User: How does this nanobody sit on its target, the zinc-dependent sulfurtransferase SufU from Alphaproteobacteria?

Target: MDAAALYQKQILALAREARASKRLDEPMHTASARNPTCGDRVTVDLNTDDDGRISAMGAKVEGCALCEAATGLMLTTMAGQRLSDTARFQDEITDWLEGKSDDTAIDGQDSFIPVKSFSARHGCVTLPFRALGKAAPKE

Starting binder: EVQLVESGGGLVQAGGSLRLSCAASGSISDDVNMGWYRQAPGKQRVVVASILSGGAAFYSNSVKGRFTISRDNAKNTVYLQMNSLKPEDTAVYYCWLFDGSGKFYWGQGTQVTVSS

Expert: Every structure and binding outcome here comes from computation, with nothing measured. Numbering is sequential along each chain, not by an antibody scheme.

The binder's CDR3 pairs its backbone with the target strand at S55 and M57. CDR2 leans on the target helix spanning Q10 to E17, which CDR1 also reaches. The framework adds packing and a salt bridge from binder K64 to target D110. This design is our first reference, the best so far, on which each round of swaps is made and judged.

User: What happens with binder swaps N33Y, S53N, A57N and F98Y?

Expert: N33 hydrogen-bonds to target E17, F98 rests on target L75, and S53 and A57 graze target R16 and Q10, respectively. The set is predicted to be very harmful. No reliable pose emerges, and no single swap can be blamed.

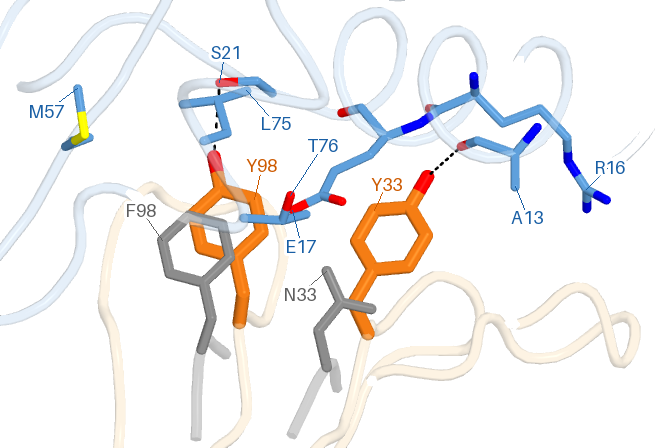
N33Y and F98Y near target E17 and L75, with old side chains gray, new ones orange and target residues blue. Each close-up shows one of several predicted models, with close polar atoms joined by dashes; the discussion ignores those that don't recur across predictions.

User: And S53D, F58W, Y59F and F104L?

Expert: F58 contacts target Q10, L14 and G108, while F104 covers target I54 through M57 and A79. S53 and Y59 only brush the surface. The predicted loss is large, and the binder's placement is too uncertain to explain it.

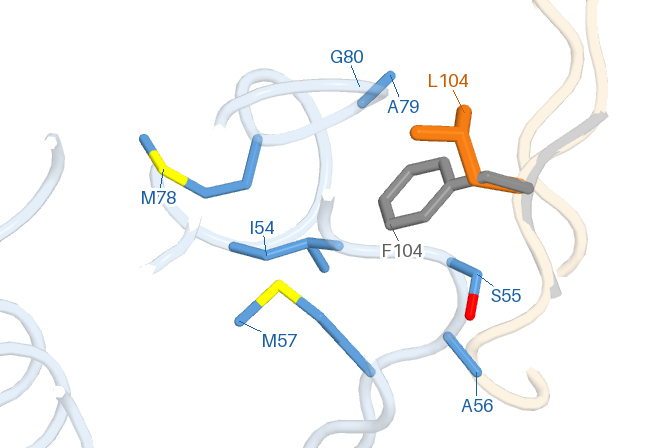
F104L, overlaid on the earlier pose, near target I54, M57 and A79.

User: What about F58L, F98W, G102L and F104Y?

Expert: All three phenylalanines lie against the target, and G102 shares a backbone hydrogen bond with target M57. Together the swaps are predicted to destabilize the complex greatly. There is no dependable pose from which to read new contacts.

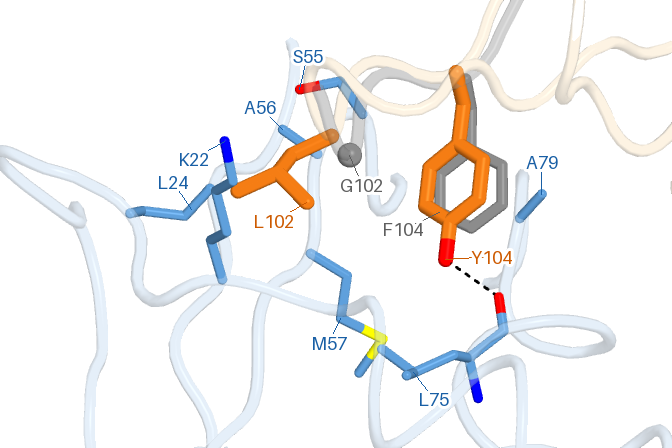
F104Y and G102L near target L24, S55, M57 and A79.

User: How do N33H, S50Y, S53Y and F58L fare?

Expert: N33 and F58 engage the target helix, S50 skims target T76 and D107, and S53 skims target R16. The predicted effect is strongly negative, with no clear docking position. Tyrosines may crowd spaces that suit serines, though this round cannot separate the causes.

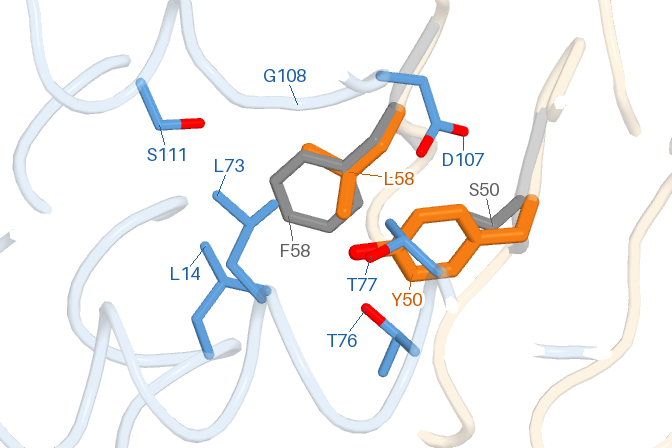
F58L and S50Y, overlaid on the earlier pose, near target L14, T76 and D107.

User: What does F98L do alone?

Expert: F98, in CDR3, sits against target L75. The swap is predicted to be helpful and enters the reference. Leucine rests on target T76 instead, and binder S50 gains a hydrogen bond to target D107, although F104 loses contact with target A56. A small resettling of the interface may account for the gain.

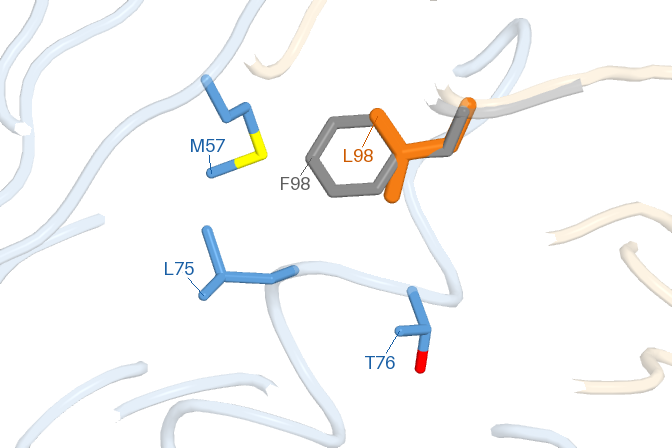
F98L beside target M57, L75 and T76.

User: And adding S101F?

Expert: S101, also in CDR3, lies just within reach of target L24 and M57. The swap brings a predicted loss. The ring merely grazes L24, and the contacts offer no clear explanation.

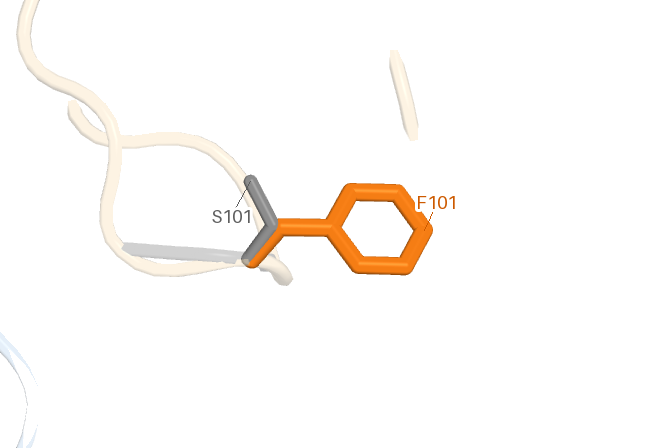
S101F, with no target residue near enough to draw.

User: What about Y59K?

Expert: In the reference, the backbone of CDR2's Y59 hydrogen-bonds to that of target G108. Lysine is predicted to be very harmful. That bond disappears, as does packing by binder Y37, S60 and L98. The tyrosine side chain may hold this stretch in position, which would let a swap disturb even a backbone bond.

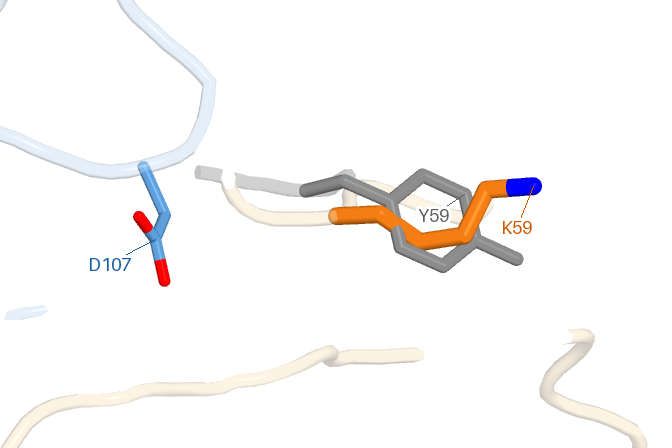
Y59K beside target D107.

User: How does L52Y fare?

Expert: L52, in CDR2, nestles among target A13, E17 and T76. The predicted effect is strongly negative, and the binder has no trustworthy placement. The space may be too tight for an aromatic ring.

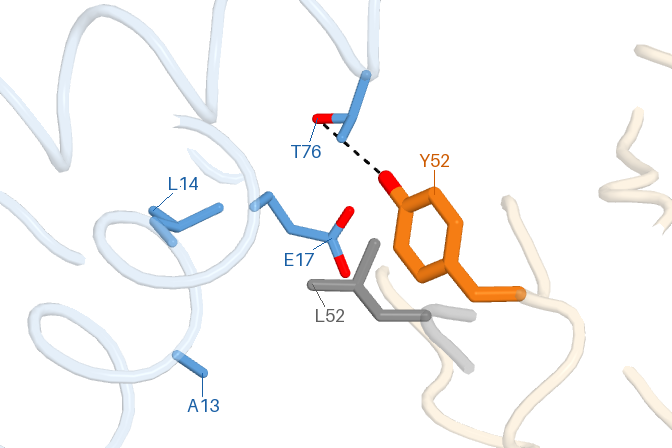
L52Y among target A13, L14, E17 and T76.

User: What of L52V, F58Y, G102S and F104L together?

Expert: L52 and F58 meet the target helix, while G102 and F104 pair with the target strand. This round gives a large predicted loss. Both patches change at once and the pose is unresolved, so the cause stays open.

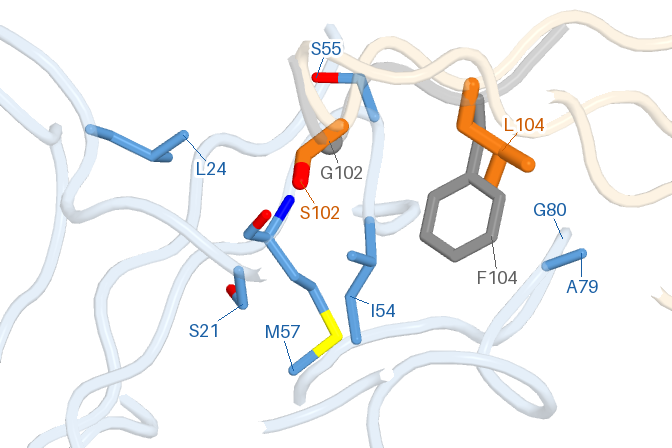
F104L and G102S, overlaid on the earlier pose, near target L24, S55 and M57.

User: And N33F, F58L, S101F and F104H?

Expert: N33 bonds to target E17, F58 and F104 provide packing, and S101 hardly reaches the target. The combination is predicted to destabilize the complex severely, leaving no credible pose. Phenylalanine cannot make asparagine's side-chain hydrogen bonds, but that is only one possible cause.

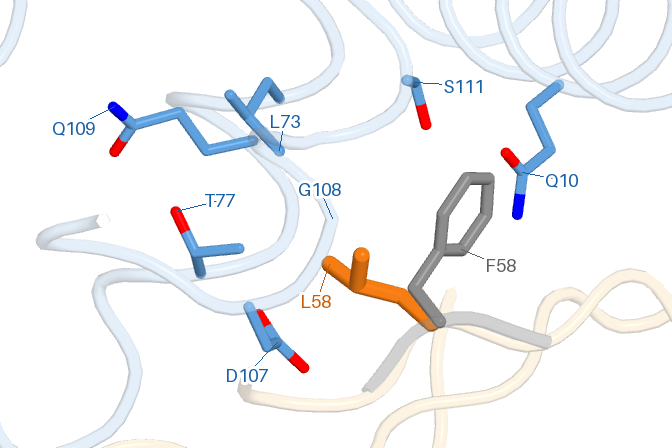
F58L, overlaid on the earlier pose, near target Q10, D107 and G108.

User: What does F104I do?

Expert: F104 spans target I54, S55, M57, M78 and A79. Isoleucine is predicted to be very harmful. It keeps the backbone bond to target S55 and touches target A56, but lets go of both methionines. Binder Y37, R45 and S50 lose contacts too. The shorter, branched side chain probably cannot fill the space the ring occupies.

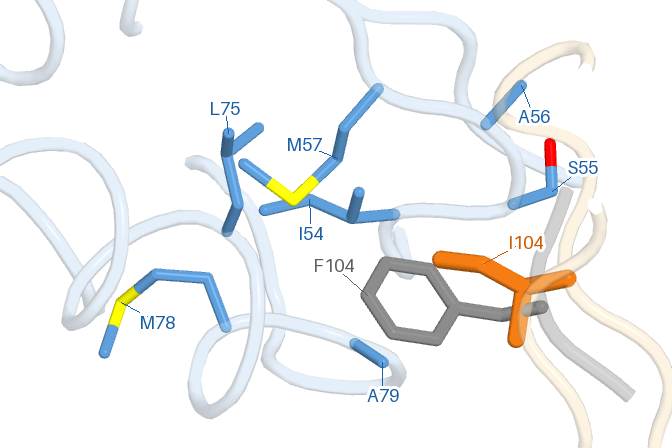
F104I among target I54, S55, M57, M78 and A79.

User: And L52I?

Expert: L52 still contacts target A13, E17 and T76. The predicted loss is large, with no reliable pose. Isoleucine matches leucine in size but branches nearer the backbone, suggesting that shape matters here as well as hydrophobicity.

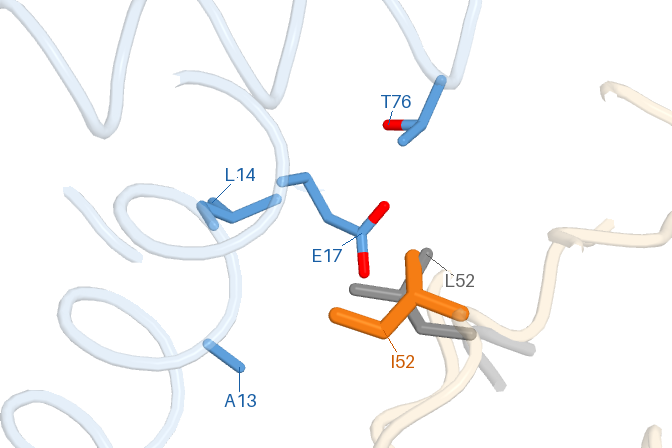
L52I among target A13, L14, E17 and T76.

User: What about F104Y alone?

Expert: F104 lies between the target strand and the target loop carrying M78 and A79. Tyrosine is predicted to stabilize the complex and joins F98L in the reference. It preserves the ring's packing, adds target A56 and hydrogen-bonds to the backbone of target L75. Giving the new hydroxyl a partner plausibly outweighs the contacts lost by binder Y37, R45 and L98.

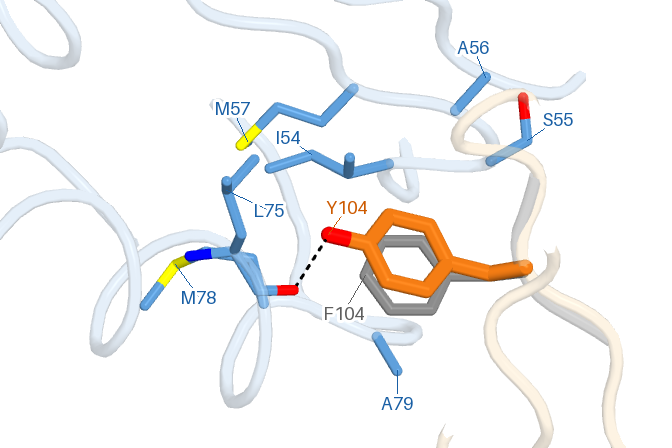
F104Y among target S55, A56, M57, L75 and M78.

User: How does N33Y fare by itself?

Expert: N33, in CDR1, hydrogen-bonds to target E17. The predicted effect is strongly negative. Tyrosine bonds to E17, including its backbone, and lies against target L75 and T76. However, binder S50 loses its bond to target D107, and L52 leaves target T76. The bulky ring may win its local contacts by displacing CDR2.

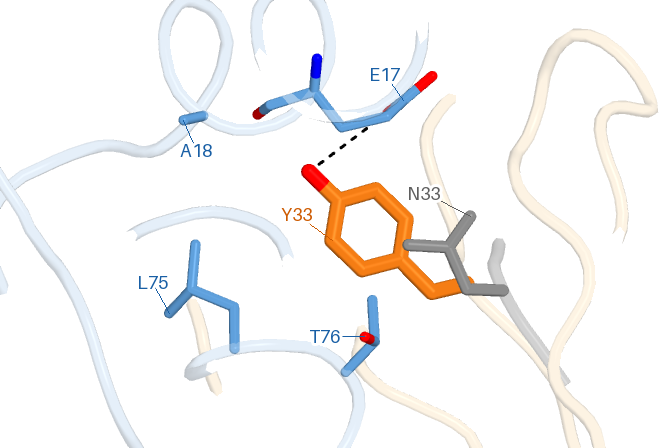
N33Y near target E17, A18, L75 and T76.

User: What happens with A56V, A57T, L98Y and K103Q?

Expert: Binder A56 grazes target A13, and binder A57 bonds through its backbone to target Q10. L98 now only brushes target L75, as K103 does target S55 and A56. The set yields a predicted gain, and all four swaps enter the reference.

V56 fits against target K9, Q10 and A13, while T57 retains the backbone bond. Y98 rests on target L75 and hydrogen-bonds to the backbone of target M57, and Q103 bonds to that of target S55. Binder R45 also regains its bond to target Q81. Fuller helix coverage and extra bonds along the strand could both contribute, but no swap is isolated.

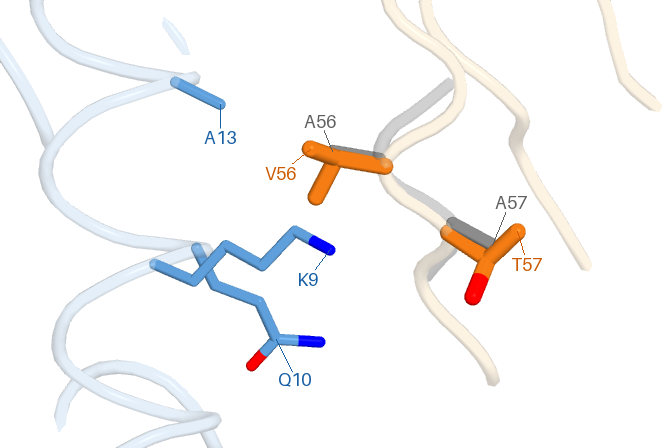
A56V and A57T beside target K9, Q10 and A13.

User: And F58H?

Expert: F58, in CDR2, bridges target Q10 and L14 in the helix and G108 in a loop. Histidine is predicted to be harmful. It trades target Q10 for D107, while binder S60 loses contact with target D107 and N61 loses its bond to target D110. A more polar ring may suit this spot less well.

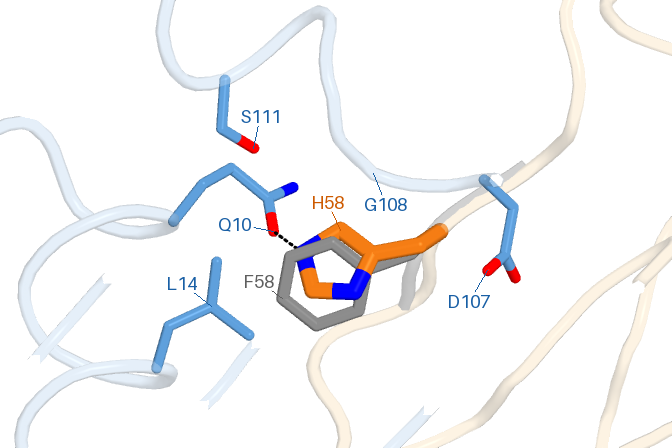
F58H near target Q10, L14, D107 and G108.

User: What about F58L alone?

Expert: F58 again starts against target Q10, L14 and G108. Leucine is predicted to be harmless, with no clear gain, so the reference keeps phenylalanine. L58 holds target Q10 and G108 but not L14, and binder R45 gains a bond to the backbone of target G80. Nonpolar packing seems to matter more here than aromaticity.

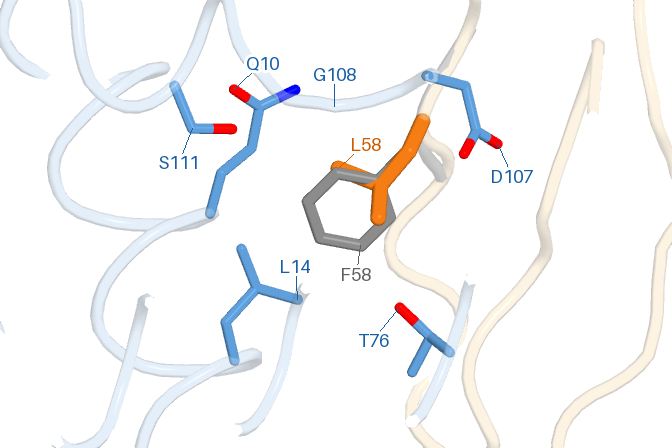
F58L near target Q10, L14 and G108.

User: Which design comes out best overall?

Expert: The one carrying A56V, A57T, F98Y, K103Q and F104Y relative to the start, with position 98 passing through leucine on the way. Its predicted gain over the start is large, and its interface is modelled with confidence.

Final binder: EVQLVESGGGLVQAGGSLRLSCAASGSISDDVNMGWYRQAPGKQRVVVASILSGGVTFYSNSVKGRFTISRDNAKNTVYLQMNSLKPEDTAVYYCWLYDGSGQYYWGQGTQVTVSS

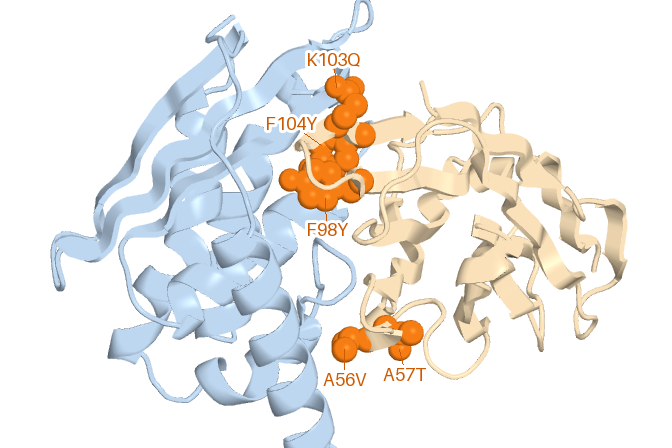
The whole final complex, with the target pale blue, the binder pale orange and side chains that differ from the start as orange spheres.

User: So what does this target want from a binder?

Expert: The predictions favor a CDR3 that pairs with the target strand through the backbones of binder positions 102 and 104. Position 104 does best with an aromatic ring, especially tyrosine, which also bonds to the backbone of target L75. Against the target helix, they favor a compact hydrogen-bonding asparagine at binder 33, leucine specifically at 52, and a nonpolar phenylalanine or leucine at 58. Binder V56, T57, Y98 and Q103 are supported as a group. Binder S50, Y59, N61 and K64 supply polar links to the target from D107 to D110.

In the binder, the predictions argue against isoleucine at 52 or 104, tyrosine at 33 or 52, histidine at 58, lysine at 59 and phenylalanine at 101. They also caution against judging a swap by its companions: F104Y is predicted to help as a single swap, although an earlier set containing it gives a large predicted loss.